# Side-chain substitutions in a minibinder against a Rhodococcus AraC family regulator

The target was an AraC family transcriptional regulator from Rhodococcus, possibly a single domain of it. Its site consisted mainly of strands, which offered hydrophobic side chains and exposed backbone, with charged residues nearby.

Target sequence: MTFTVVKAEPCLVGGFVVPGAEPGVFGESGDLTDFTLERLRLRKIRDLMAVFTCHPRVGWSAVFGYRLDDPDDLETGDSMIRVGERYAARFVPDGPSPDLYKDLWRQVEMAEKEGVINRAYTQELAVIPERGEPVLYISVV

Starting 81-residue minibinder: MIEYETEEGIKISLVKFKYKDKPVIFVTIRYKGKIYNALLYFDEEEDEWKVAPLTEPASEELLELIEENQEEILEKINENQ

Computed backbone of the complex, before any changes:
Amino acid sequence: MTFTVVKAEPCLVGGFVVPGAEPGVFGESGDLTDFTLERLRLRKIRDLMAVFTCHPRVGWSAVFGYRLDDPDDLETGDSMIRVGERYAARFVPDGPSPDLYKDLWRQVEMAEKEGVINRAYTQELAVIPERGEPVLYISVV
Amino acid sequence: MIEYETEEGIKISLVKFKYKDKPVIFVTIRYKGKIYNALLYFDEEEDEWKVAPLTEPASEELLELIEENQEEILEKINENQ
Repeated sequence: MTFTVVKAEPCLVGGFVVPGAEPGVFGESGDLTDFTLERLRLRKIRDLMAVFTCHPRVGWSAVFGYRLDDPDDLETGDSMIRVGERYAARFVPDGPSPDLYKDLWRQVEMAEKEGVINRAYTQELAVIPERGEPVLYISVV
Repeated sequence: MIEYETEEGIKISLVKFKYKDKPVIFVTIRYKGKIYNALLYFDEEEDEWKVAPLTEPASEELLELIEENQEEILEKINENQ
């Protein structure tokens, strides 16, 4: 389990809205996420990002896509979501795995269960580069 | 997806979807260089649409922008069914 608490900078993410996409859910419940990531790869978006947002009355929703430096660069048909400045636990891979992204979410689950992080349940950011390893930014209280 | 701009220069983007068989609208507002995100959902107990802000704690500016444009937002959504 490998993480550091950082003051994460704000960013914009453009892409597809995926309602009900809960972070760290796998199997049949995670199939919509896998399908959406594949659609983005077919559009030749190389460095993928996902923003998961939780609201107490609606639950989870997500935007899967790409980093936007300029809102005007949003591709036609895509949605845009702002990720705010916040304190986050930055999780990185802690060993080899056939699926580093799923293992990052396992680390997050264990860190919360062990009480070493206190999750805010606001916004979570996943960074999935074409080259290199994925990173999770998990909002903390 | 529905995109439009009001006479005041407010750029609005809407995506309608269903969550657990209930309608939800993902709203993005661009106004005066600021970007706001919210969900509109229907509260069956109060029989009205409610706003769930997704960016920063709920701001009065975001709520005012939604309230001032909610009738048009819902009309745009209904026109595209």

All structures and binding effects described here were computed rather than measured. Each round modified the running best, and its substitutions were carried forward only where stated.

## The binder's loop and flanking contacts

Round 1 introduced T55E/E56W into a binder loop, where Thr55 had rested against target Arg82 and Glu56 had formed a salt bridge with it. Put simply, the pair was predicted to make the binder stick far more tightly. Glu55 made no steady contact, while Trp56 lay against target Thr122 and Gln123, suggesting that a broad ring was worth more than the salt bridge. Both substitutions were carried forward.

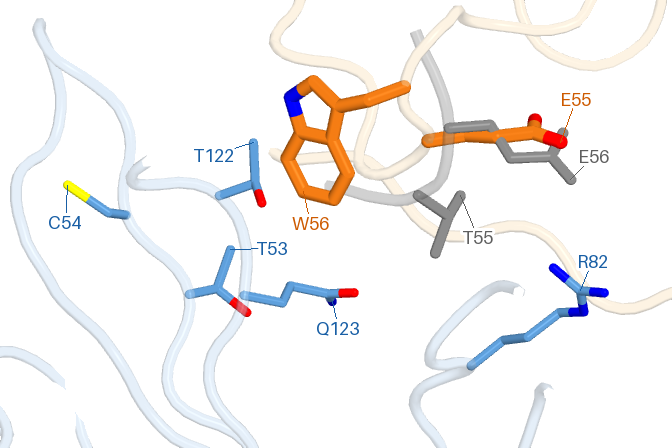
T55E/E56W near target Arg82, Thr122 and Gln123, with old side chains gray, new ones orange and target residues blue. Throughout, dashed lines are the polar contacts of just the one model drawn; the description keeps to bonds found in a majority of the models.

Round 2 tested R30A/L54S. Binder Arg30 had touched target Pro71 and paired with Asp72, while binder Leu54 had met target Thr53. The variant was predicted to bind far worse. Ala30 lost contact and Ser54 only grazed the target, so both were probably too small to cover these surfaces.

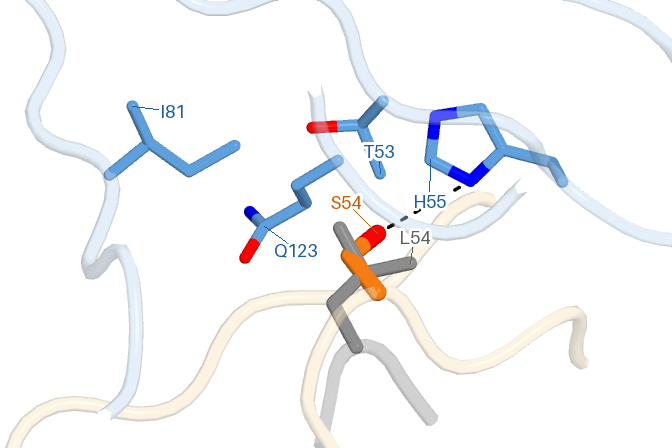
L54S beside target Thr53, His55 and Gln123.

In round 3, Y19G/W56S replaced binder Tyr19, which had covered target Gly20, Val58 and Gly59, and the tryptophan on target Thr122 and Gln123. With both in place, the modelled binder greatly underperformed the running best. Gly19 made no steady contact and Ser56 merely brushed Thr122, consistent with a cost for removing aromatic surface.

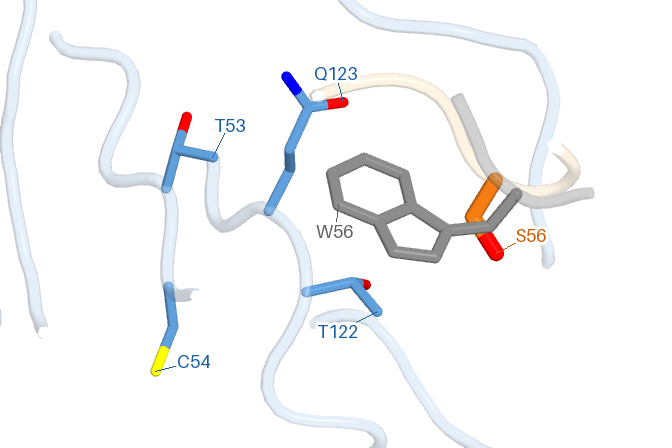
W56S beside target Thr122 and Gln123.

## The binder's central strands

Round 4 combined Y19D/N37Y/L39Y. Binder Tyr19 and Leu39 had shared target Val58, while binder Asn37 had touched target Ile81 and hydrogen-bonded to the backbone of Met80 and Arg82. The computed association seemed to deteriorate sharply. The variant could not be placed reliably, so lost backbone bonds and crowding by the tyrosines remained conjectures.

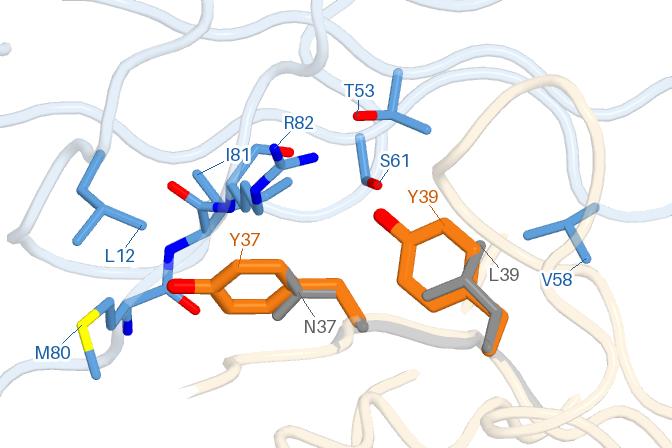
N37Y/L39Y overlaid on the earlier design's pose, near target Val58, Met80 and Arg82.

Round 5 applied Y19M/F26N/L39F, again altering the binder's contacts with target Val58. Binder Phe26 had occupied a patch formed by target Val17, Val63, Ser79 and Ile81. These substitutions were predicted to make the binder stick far less tightly. No dependable arrangement emerged, although a polar asparagine would plausibly suit that largely hydrophobic patch poorly.

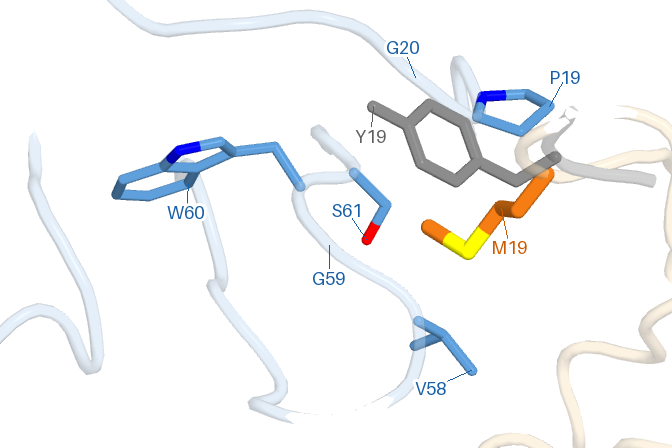
Y19M near target Gly20, Val58 and Gly59.

Round 6 introduced R30D/I35L. Binder Arg30 had engaged target Pro71 and Asp72, and binder Ile35 had contacted target Leu12, Pro71, Met80 and Arg82. The variant was expected to bind much worse. Asp30 disengaged, perhaps repelled by Asp72, and Leu35 exchanged Leu12 and Pro71 for target Ile81.

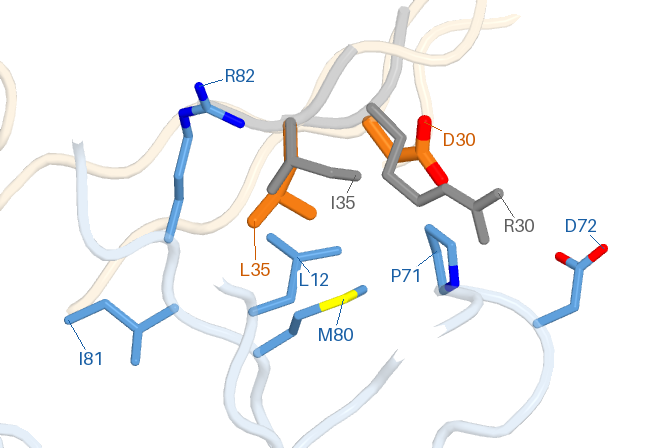
R30D/I35L near target Leu12, Pro71, Asp72 and Met80.

In round 7, F17H/Y19K replaced binder Phe17, which had lain on target Val17 and Pro19, and the tyrosine beside target Val58. The resulting binder fell far short of the running best in the predictions. His17 kept the same partners, but Lys19 only skimmed target Leu32. Greater polarity probably suited these nonpolar surfaces poorly.

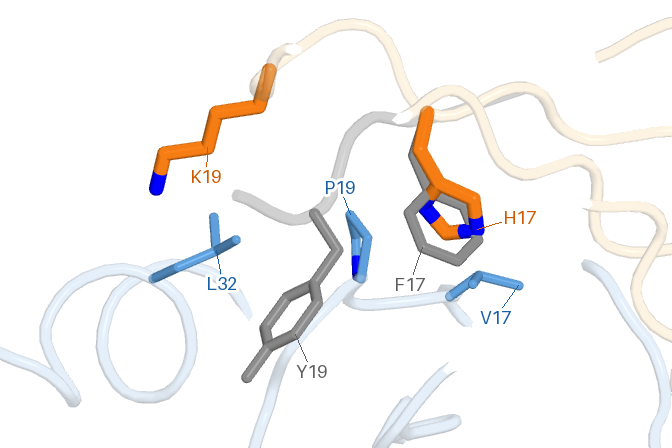
F17H/Y19K near target Val17, Pro19 and Leu32, with the old binder overlaid on the new pose.

Round 8 tested F17V/Y19S/T28M, changing the same aromatic pair and binder Thr28, which had hydrogen-bonded to the backbone of target Met80. The modelled association appeared to weaken greatly. Binder Val17 retained that position's partners, Ser19 bonded to the backbone of target Val58, and Met28 touched Met80 without a hydrogen bond. The new bond apparently could not offset the combined losses.

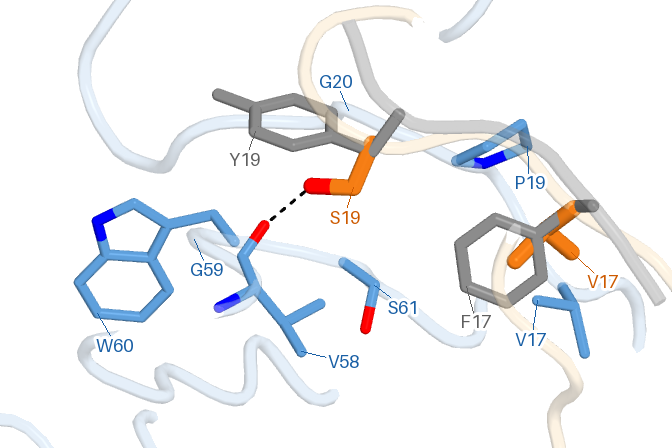
F17V/Y19S near target Val17, Pro19 and Val58.

Round 9 paired R30V/N37G, at binder positions that had engaged target Pro71 and Asp72 and the Met80–Arg82 backbone, respectively. In short, the binder was predicted to hold on far less tightly. Its placement was uncertain, but glycine had no side chain with which to reproduce the bonds of Asn37, a possible cause.

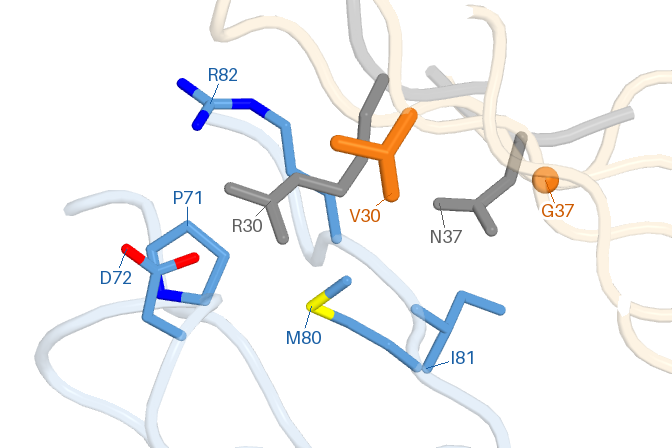
R30V/N37G near target Pro71, Asp72, Met80 and Arg82.

Round 10 introduced F17W/R30L/I35V. Binder Phe17 had met target Val17 and Pro19, Arg30 had met target Pro71 and Asp72, and Ile35 had met target Leu12, Pro71, Met80 and Arg82. The variant was predicted to bind better, and all three substitutions were carried forward. Trp17 additionally reached target Ser61, Leu30 kept Pro71 without the salt bridge, and Val35 preserved the isoleucine's partners. The larger ring may have helped, although no substitution was isolated.

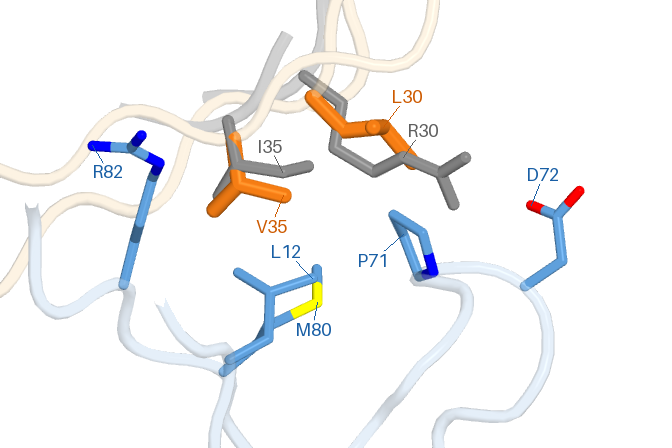
R30L/I35V near target Leu12, Pro71, Asp72 and Met80.

Round 11 applied F26V/L39A/Y41F. Binder Phe26 had contacted target Val17 and Ile81, Leu39 had touched target Val58, and Tyr41 had spanned target His55, Arg57 and Val58. With these in place, the modelled binder underperformed the running best. Ala39 still reached Val58, but Val26 lost contact and Phe41 lost His55, suggesting a less completely filled interface.

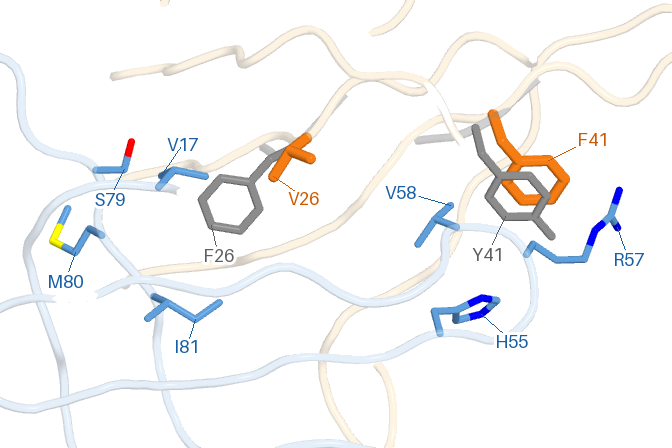
F26V/Y41F near target Val17, His55, Arg57 and Ile81.

## Across the binder's sheet and loop

In round 12, W17F/V35I/W56E restored starting residues to the binder. Trp17 had touched target Val17, Pro19 and Ser61, Val35 the patch around target Met80, and Trp56 target Thr122 and Gln123. The computed association seemed to deteriorate greatly. Phe17 lost Ser61 and Glu56 scarcely reached Thr122, although binder Ile35 gained a backbone hydrogen bond, and Glu55 a salt bridge, with target Arg82. These polar gains apparently did not replace the tryptophans' packing.

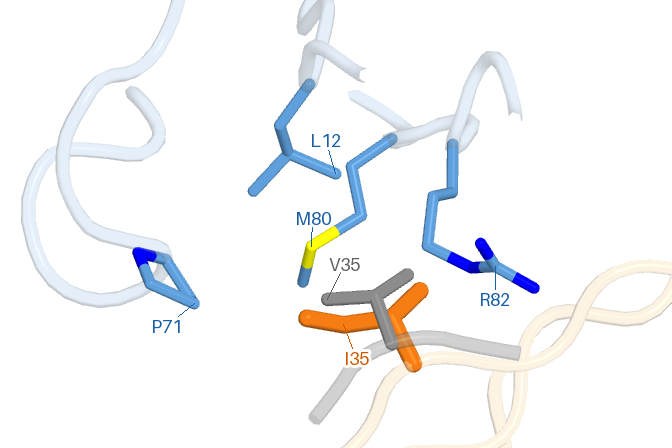
V35I among target Leu12, Pro71, Met80 and Arg82.

Round 13 tested W17V/F26N/N37D. Both binder rings had rested on target Val17, and Asn37 had bonded to the target backbone. Put simply, the set was predicted to loosen binding greatly. No trustworthy pose was obtained. Besides the loss of the rings, aspartate's inability to donate a side-chain hydrogen bond may have mattered.

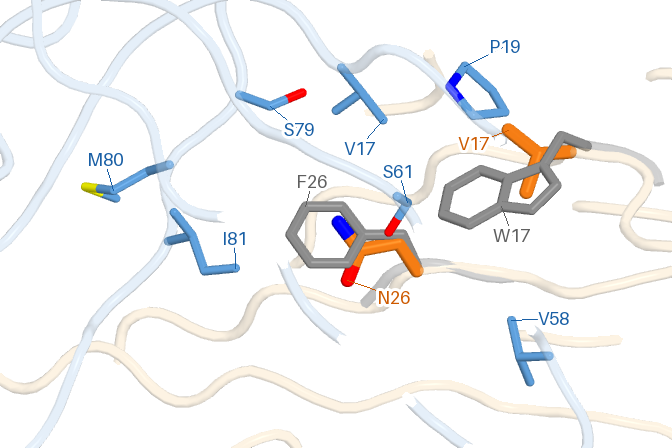
W17V/F26N overlaid on the earlier design's pose, near target Val17, Pro19 and Ile81.

Round 14 combined W17Y/N37F/D43W. Binder Trp17 had covered the patch around target Pro19, Asn37 had bonded to target Met80 and Arg82, and Asp43 had formed a salt bridge with target Arg57. The variant was expected to bind far worse. Its contacts could not be assigned, but the rings at positions 37 and 43 were unlikely to replace those polar interactions.

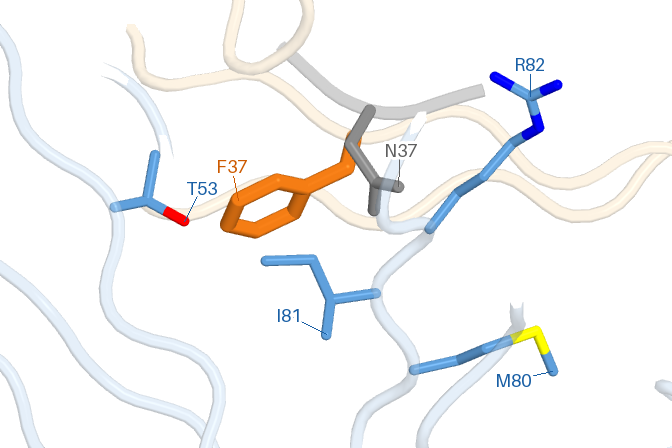
N37F beside target Met80, Ile81 and Arg82.

Round 15 introduced F26Q/L30R, where binder Phe26 had met target Val17 and Ile81, and Leu30 target Pro71. So modified, the binder was predicted to trail the running best by a wide margin, and it could not be positioned with confidence. Because earlier designs had accommodated Arg30, polar Gln26 was the likelier cause.

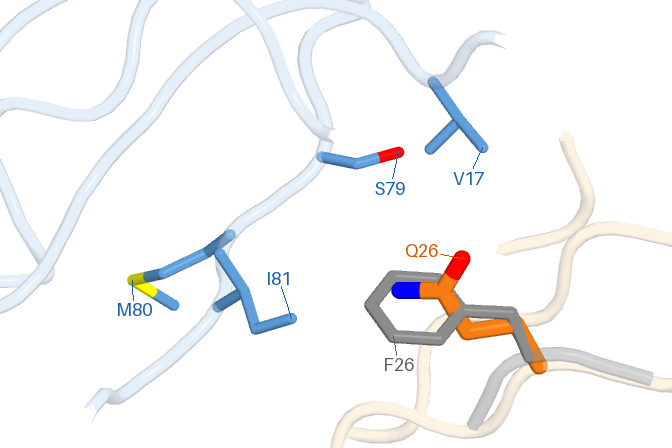
F26Q overlaid on the earlier design's pose, near target Val17 and Ile81.

In round 16, N37G/L54K replaced the binder's amide bonded to target Met80 and Arg82 and its leucine on target Thr53. The modelled association seemed to weaken sharply. The complex was too uncertain to explain this, although the result resembled those of the other variants lacking Asn37.

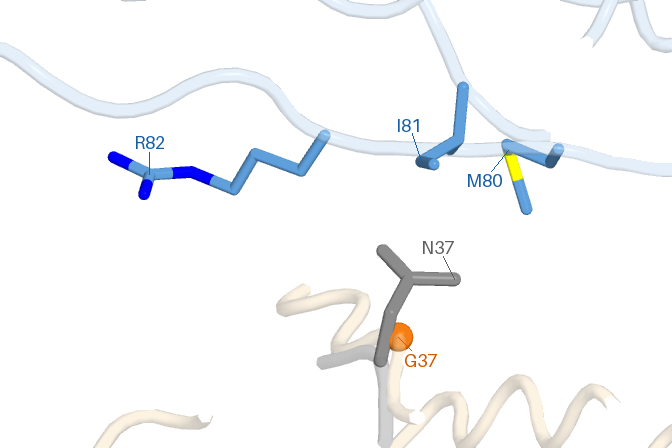
N37G overlaid on the earlier design's pose, beside target Met80, Ile81 and Arg82.

## The whole interface

The overall best design came from round 10 and carried F17W/R30L/I35V/T55E/E56W. It had a confidently modelled interface and was predicted to bind far better than the start.

Final sequence: MIEYETEEGIKISLVKWKYKDKPVIFVTILYKGKVYNALLYFDEEEDEWKVAPLEWPASEELLELIEENQEEILEKINENQ

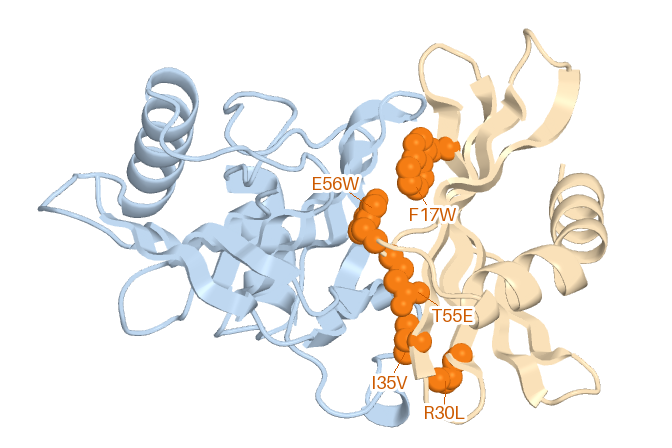
The final complex, with the target pale blue, the binder pale orange and side chains differing from the start as orange spheres.

The predictions favored a binder that hydrogen-bonded to the target's Met80–Arg82 backbone through Asn37 and Thr28 and surrounded those bonds with hydrophobic packing. Aromatic binder residues were preferred at position 17 (tryptophan on target Val17, Pro19 and Ser61), 19 (tyrosine on target Arg57–Gly59), 26 (phenylalanine on target Val17 and Ile81) and 56 (tryptophan on target Thr122 and Gln123). Aliphatic side chains at binder positions 30, 35, 39 and 54 completed the surface, with binder Tyr41 and Asp43 engaging target Arg57.

Salt bridges to target Asp72 and Arg82 appeared dispensable. The predictions disfavored replacing binder Asn37, exchanging the aromatic residues for small or polar ones, and placing an acid near target Asp72. Because every round changed several residues, each positional preference remained an inference.